Researcher: The target is a bacterial protein containing an AMP-binding enzyme C-terminal domain, and the binder is an antibody Fv. Numbering runs sequentially along each chain.

Target: MIISGGVNIYPQETEDVLITHPDIADVAVFGVPNEEMGEEVKAVVQPHDMSRAGKALEADLIAYCKTRLSAIKCPRSIDFEAELPRTPTGKLVKRHLRDRYWPKATAKI

Starting design: VH: QVQLKQSGPGLVQPSQSLSITCTVSGFPLAYYGVHWVRQSPGKGLEWLGVIRRDGIKYYNTPFTSRLSINKDNSKSQVFFKMNSLQSNDTAIYYCARGDPDSPGVMAYWGQGTLVTVSA VL: DILLTQSPVILSVSPGERVSFSCRASQSVYRNLHWYQQRTNGSPRLLIKYASILQSGIPSRFSGSGSGTDFTLSINSVESEDIADYYCQQSGSNTRTFGAGTKLELK

Co-folded model of the target and the binder:
Amino acid sequence: MIISGGVNIYPQETEDVLITHPDIADVAVFGVPNEEMGEEVKAVVQPHDMSRAGKALEADLIAYCKTRLSAIKCPRSIDFEAELPRTPTGKLVKRHLRDRYWPKATAKI
Amino acid sequence: QVQLKQSGPGLVQPSQSLSITCTVSGFPLAYYGVHWVRQSPGKGLEWLGVIRRDGIKYYNTPFTSRLSINKDNSKSQVFFKMNSLQSNDTAIYYCARGDPDSPGVMAYWGQGTLVTVSA
Amino acid sequence: DILLTQSPVILSVSPGERVSFSCRASQSVYRNLHWYQQRTNGSPRLLIKYASILQSGIPSRFSGSGSGTDFTLSINSVESEDIADYYCQQSGSNTRTFGAGTKLELK
């Protein structure tokens, strides 16, 4: 669950939309830090063709979401990766991907 | 313990092919990707490509036409082949294990294979 | 390709000093920036992954920071075993690239 400006956002809703896009092989949606809102919606996408990764595809995917979801559920930004993090048995480990975007936990003092 | 052992040093004539075998132990090759990287005085560290756990290959663009990476999971071996070598291909060639939870990161490296392309 | 520029080329420090290594990317790699150590005649050794995550088995005197285009590797208190070359590597695109390296020497 993502909380942006006090609104509860369920990442699976946005994932379910993005995975229907013909250029997308896999996707993970999660909250990343936003100073004003607490969190904002981030998507990390594995495209079928990594050479398509870039600003044009990002804009296309965000527009794709905006016609299918309310604005607050749409990704504010999209990063592209050739491979998403998985267990040795092949299950997506979204937590390992999300944790890369959060500041390192304050050092235990 | 995770180990990647590479076949020994090589002297290669210009325009000939290079073959290196990376034999792995301490992990099942079927679950991990293997990267190839070379290191030369002129270009430093260069990523050459990867064979993923599922056998899908990605090659760095300049090498696409002359590089072939294959594997045999049952023998725990990864095979690197590069054709049409020239003197600027003289380098130390490494295999390195990728982890599925940290794609694009190379935590375990082979000992390296020095390849010299004679003039 | 994403160019990684490391500076300085050589760092000379006394034992126990804090040292920092810089890596700058030609475009954003987000947090997909990793640091390696290479001692003379050795293979590269992973130190830091994803800008700031310390690899298992690496001493806590090593740390990393940054995101986007500017990244820093730091050694809190340099030891003699830290004499090596240090490289950054990005995985923010399909093609991985490395920086040219920074040599750490004691003086």

Where is the site?

Modeller: VH sits against the target loop from Glu83 to Pro88 and reaches helix residue His96. VL covers target Met50, Asp79, Arg100 and Tyr101. All structures and binding changes here are computed, not measured.

Researcher: The first step is VH Y32E with VL Y30R/R31K/G92A. VH Tyr32 grazes target Pro88, VL Tyr30 rests on target Asp79, and VL Arg31 meets target Arg100 and Tyr101. What happens?

Modeller: It underperforms the start in silico by a wide margin, so the start remains the reference, our running best. No reliable pose emerges, leaving the cause unclear.

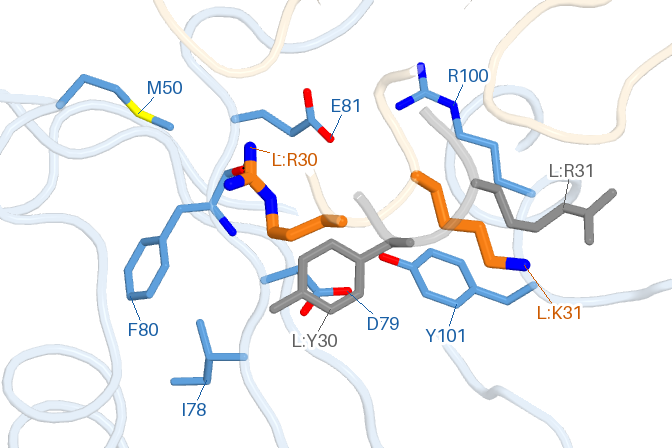
VL Y30R/R31K near target Asp79, Arg100 and Tyr101, with old side chains gray, new ones orange and target residues blue. Throughout, dashed lines are the polar contacts of just the one model drawn; the text follows the consensus of the predictions, so the two can differ.

Researcher: What about VH P100L/P103N, in CDR-H3? Pro100 forms a backbone hydrogen bond with target Arg86 and touches Thr87, while Pro103 lies against target Glu83 and Pro85.

Modeller: This greatly underperforms in silico and cannot be placed reliably. Proline restricts the backbone, so one or both may hold CDR-H3 in a shape matching the target loop.

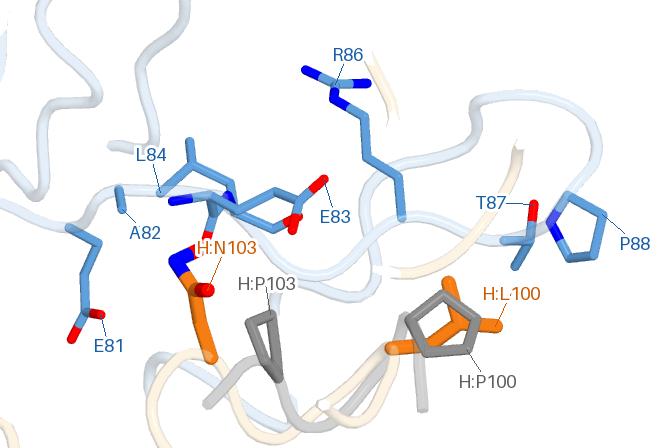
VH P100L/P103N beside target Glu83, Arg86 and Thr87.

Researcher: Next is VH Y31D/D101E with VL Y30W/I53L. VH Tyr31 touches target Pro88, and VH Asp101 meets target Arg86, His96 and Arg100. VL Tyr30 touches target Asp79, while VL Ile53 has no lasting contact.

Modeller: It outperforms the start in silico and becomes the reference. VL Trp30 spreads over target Met50, Ala53, Asp79 and Phe80, and VL Leu53 reaches target Arg100. VH Asp31 stays on target Pro88. VH Glu101 keeps the backbone bond to target Arg86, makes a backbone hydrogen bond to His96 instead of Arg100, and picks up the Thr87 contact that VH Pro100 loses. The broader ring and longer acid plausibly cover more surface, though no change is isolated.

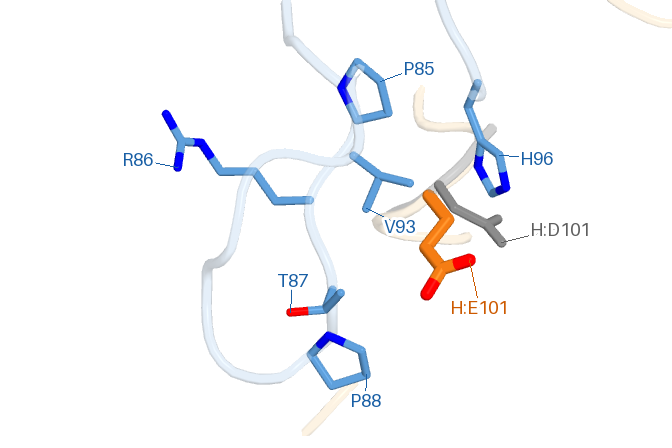
VH D101E beside target Arg86, Thr87 and His96.

Researcher: And VH D31S with VL W30L/Y50F? VH Asp31 touches target Pro88, VL Trp30 covers the target's Met50 patch, and VL Tyr50 leans on target Arg100.

Modeller: That underperforms the reference in silico. The pose shifts, and VL Leu30 leaves the patch for target Tyr101, while VH Ser31 and VL Phe50 keep their partners. VL Asn32 trades its hydrogen bond to the target Phe80 backbone for one to Arg100. Leucine may be too small to span the patch.

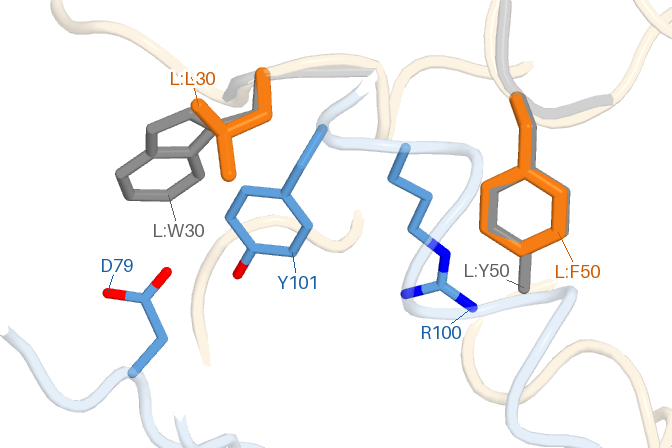
VL W30L/Y50F near target Asp79, Arg100 and Tyr101, with the old binder overlaid on the variant's pose.

Researcher: How does VH G33K/E101R fare? Gly33 has no regular partner, and Glu101 meets target Arg86, Thr87 and His96.

Modeller: In silico it outperforms the reference, and both changes carry forward. VH Lys33 forms a salt bridge with target Glu83. VH Arg101 keeps the backbone bond to target Arg86 and still touches His96, but loses the His96 hydrogen bond and Thr87 contact. The new charge pair may help in this combination, but its share is unknown.

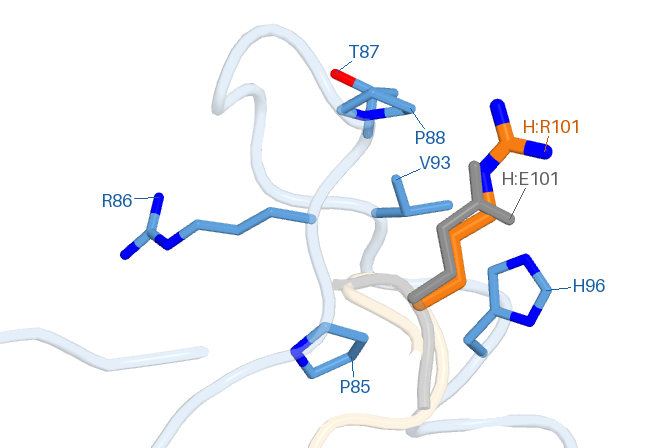
VH E101R alongside target Arg86, Thr87 and His96.

Researcher: Consider VH P103H with VL S52F/L53V/S56K. VH Pro103 sits on target Glu83 and Pro85. In VL, Leu53 contacts target Arg100, Ser52 grazes it, and Ser56 lacks a partner.

Modeller: The variant underperforms heavily in silico, with no dependable pose. Losing the proline is again a suspect, although the VL changes could also contribute.

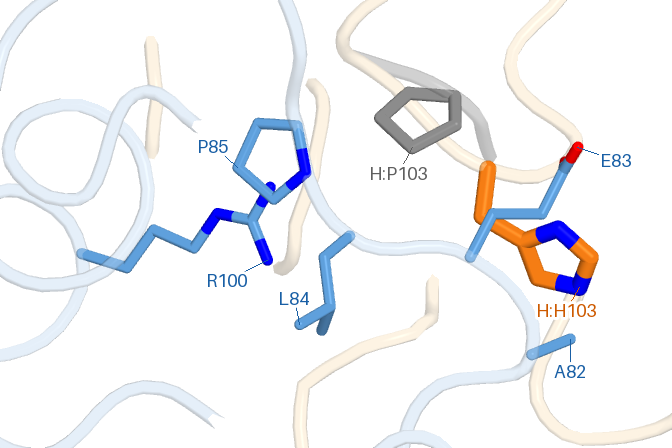
VH P103H overlaid on the reference pose near target Glu83 and Pro85.

Researcher: What of VH Y32R with VL S93Q? VH Tyr32 only brushes target Pro88, as VL Ser93 does target Met50 and Ala82.

Modeller: Together they underperform by a long way in silico. The pose is uncertain, and such light original contacts don't explain the loss.

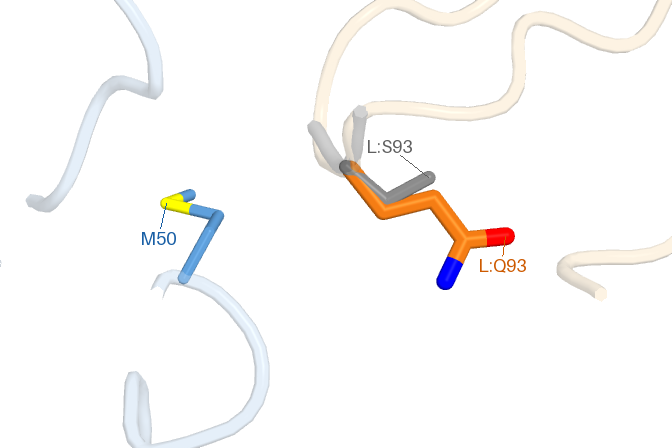
VL S93Q overlaid on the reference pose beside target Met50.

Researcher: Now take VL Y50L/S52M/Q55K/R96L. Tyr50 and, faintly, Ser52 touch target Arg100. Gln55 has no stable contact, and Arg96 forms a salt bridge with target Glu83.

Modeller: It underperforms sharply in silico and yields no trustworthy structure. Removing both an aromatic ring beside an arginine and a charge pair could account for that.

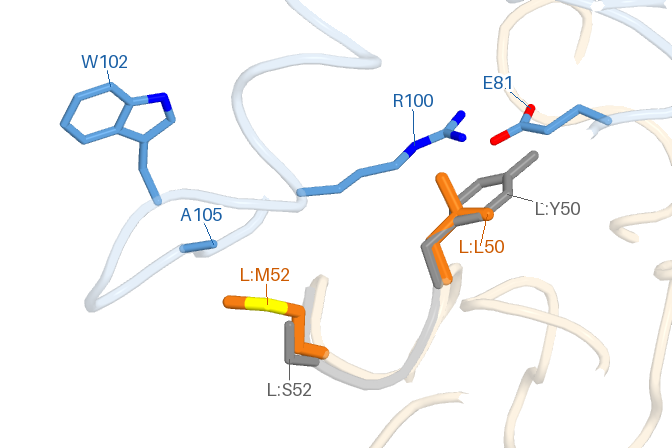
VL Y50L/S52M overlaid on the reference pose near target Glu81 and Arg100.

Researcher: And VL W30F/K49V/L54I/S93F? Trp30 covers the target's Met50 patch, which Ser93 skims. Framework Lys49 and CDR-L2 Leu54 make no lasting contact.

Modeller: This step greatly underperforms in silico. VL Phe30 keeps target Met50, Ala53 and Phe80 but misses Asp79, and VL Arg96 loses its bridge to target Glu83. VL Phe93 settles against target Met50, while VL Val49 and Ile54 brush the target's tail. The added contacts apparently fail to make up for those lost.

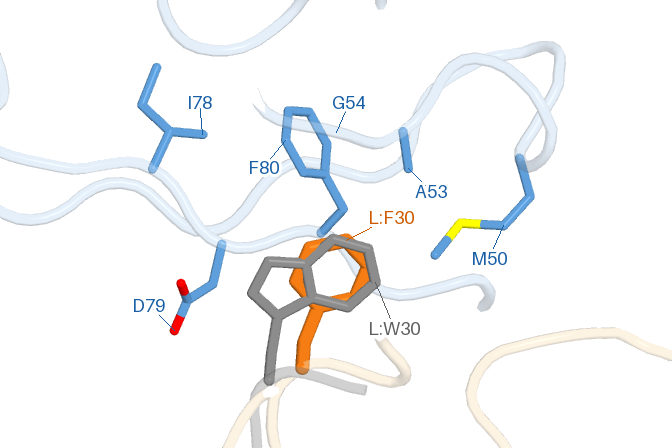
VL W30F among target Met50, Ala53, Asp79 and Phe80.

Researcher: What does VL Y50W/L54R/Q55E do? Of the old residues, only Tyr50 has a steady partner, target Arg100.

Modeller: In silico it underperforms severely, without a credible pose. Tryptophan might crowd target Arg100, or the new charges might disturb CDR-L2.

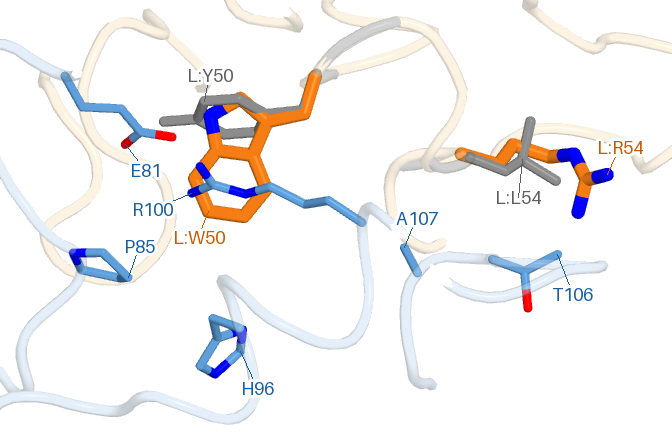
VL Y50W/L54R overlaid on the reference pose near target Arg100, Thr106 and Ala107.

Researcher: Then comes VH K33S/R101E with VL R31K. VH Lys33 pairs with target Glu83, and VH Arg101 meets target Arg86 and His96. VL Arg31 bonds to the target Arg100 backbone and touches Tyr101.

Modeller: This outperforms the reference in silico and replaces it. VH Glu101 regains its contact with target Thr87 and backbone hydrogen bond to His96. VH Ser33 has no steady partner, and VL Lys31 keeps only target Tyr101. The VH Lys33 bridge is thus dispensable here. Glutamate may fit the target loop more closely, but arginine also features in an improving step, so the combination probably matters.

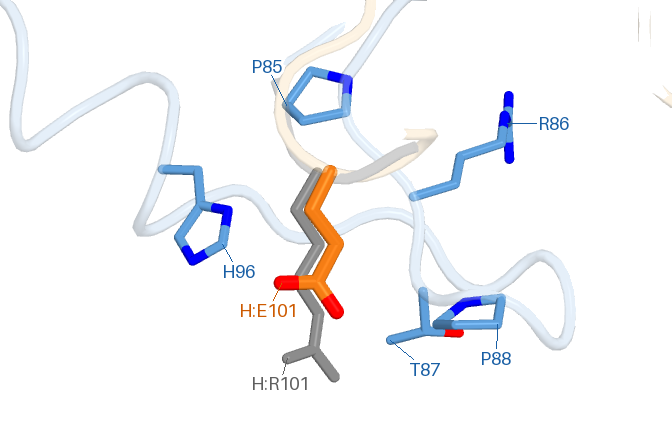
VH R101E next to target Arg86, Thr87 and His96.

Researcher: How about VH S33K/G98S/D99N? None of these residues consistently touches the target.

Modeller: It underperforms by a large margin in silico. VH Lys33 bridges to target Glu83 again, but VH Arg52 loses its own bridge there, and VH Glu101 loses its backbone bonds to target Arg86 and His96. VH Ser98 and Asn99 gain no contact, so they may act by reshaping CDR-H3.

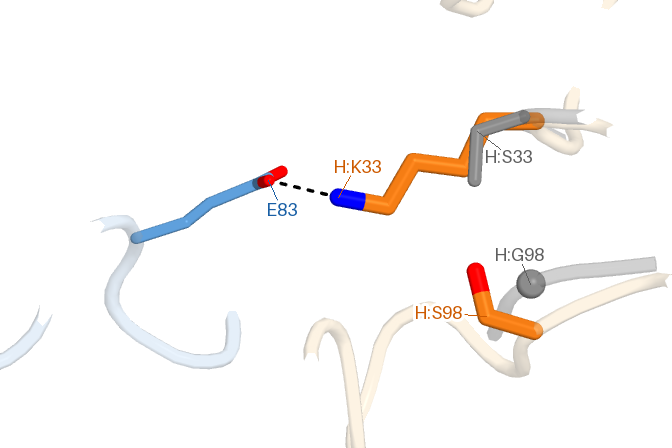
VH S33K/G98S with target Glu83.

Researcher: What follows from VH D31L with VL W30V/N32S/L53E? VH Asp31 now just grazes target Pro88. In VL, Trp30 covers its patch, Asn32 bonds to the target Phe80 backbone and touches Glu81, and Leu53 meets target Arg100.

Modeller: The design underperforms steeply in silico, and its placement is unresolved. Shortening both CDR-L1 side chains plausibly removes their hold on the target strand.

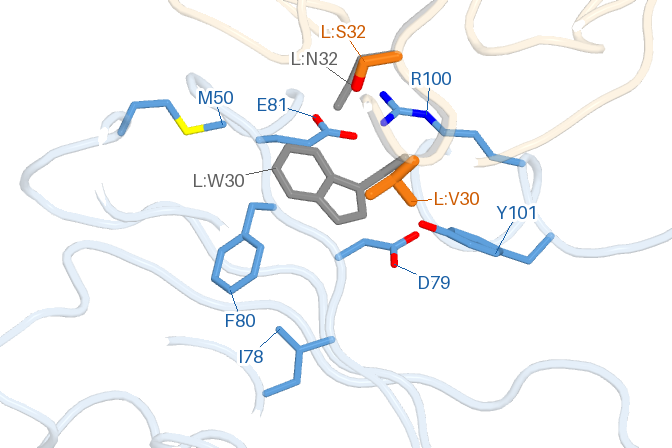
VL W30V/N32S overlaid on the reference pose near target Met50, Asp79, Phe80 and Glu81.

Researcher: And VH S33K/G98S/A107R, again at positions without steady target contacts?

Modeller: In silico, that greatly underperforms and gives no reliable pose. Contacts don't explain it, though VH G98S recurs, suggesting that the loop may need glycine there.

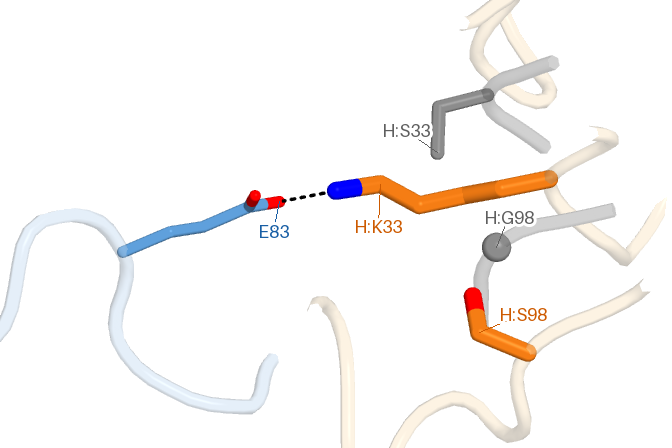
VH S33K/G98S near target Glu83.

Researcher: What about VH E101T/P103R with VL W30K/S93V? VH Glu101 and Pro103 line the target loop around Arg86. VL Trp30 covers the target's Met50 patch, and VL Ser93 skims it.

Modeller: It underperforms drastically in silico, with no convincing pose. The changes probably disturb both the VH and VL sides of the interface.

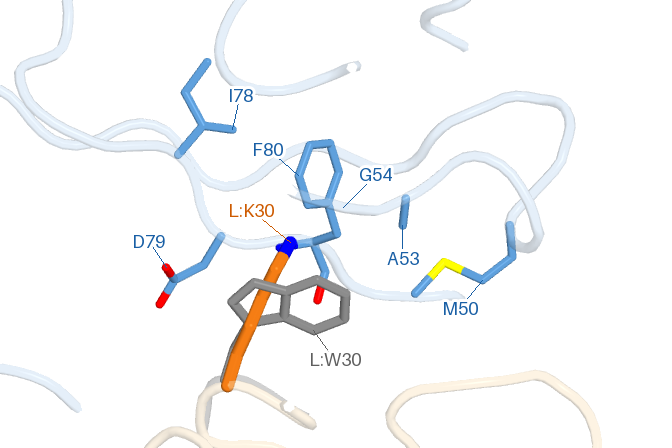
VL W30K overlaid on the reference pose among target Met50, Ala53, Asp79 and Phe80.

Researcher: Which design is best overall?

Modeller: The reference from step eleven, which far outperforms the start in silico. It carries VH Y31D/G33S/D101E and VL Y30W/R31K/I53L, and its interface is confidently predicted.

Final design: VH: QVQLKQSGPGLVQPSQSLSITCTVSGFPLADYSVHWVRQSPGKGLEWLGVIRRDGIKYYNTPFTSRLSINKDNSKSQVFFKMNSLQSNDTAIYYCARGDPESPGVMAYWGQGTLVTVSA VL: DILLTQSPVILSVSPGERVSFSCRASQSVWKNLHWYQQRTNGSPRLLIKYASLLQSGIPSRFSGSGSGTDFTLSINSVESEDIADYYCQQSGSNTRTFGAGTKLELK

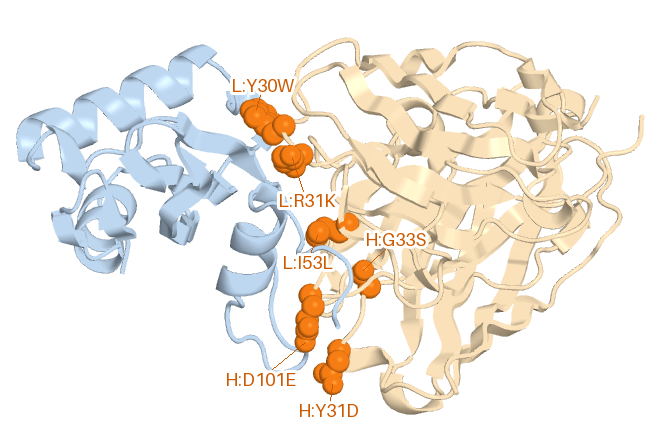
The final complex, with the target pale blue, the binder pale orange and side chains differing from the start as orange spheres.

Researcher: What does this target want from a binder?

Modeller: In VH, the predictions favor Pro100 and Glu101 pairing with the backbone of target Arg86, and Pro103 against target Glu83 and Pro85. VH Arg52 supplies a positive charge for target Glu83, and VH Arg53 a hydrogen bond for the target Pro88 backbone.

In VL, they favor broad, aromatic Trp30 over target Met50, Ala53, Asp79 and Phe80, with polar Asn32 bonding to the Phe80 backbone. VL Tyr50 and Leu53 offer aromatic and aliphatic surfaces to target Arg100, while VL Lys31 rests on target Tyr101.

They disfavor replacing the CDR-H3 prolines, VH Gly98, VH Tyr32 or VL Tyr50, shrinking VL Trp30, and gaining a salt bridge at the cost of backbone pairing. Every step combines changes, so each of these preferences is an inference.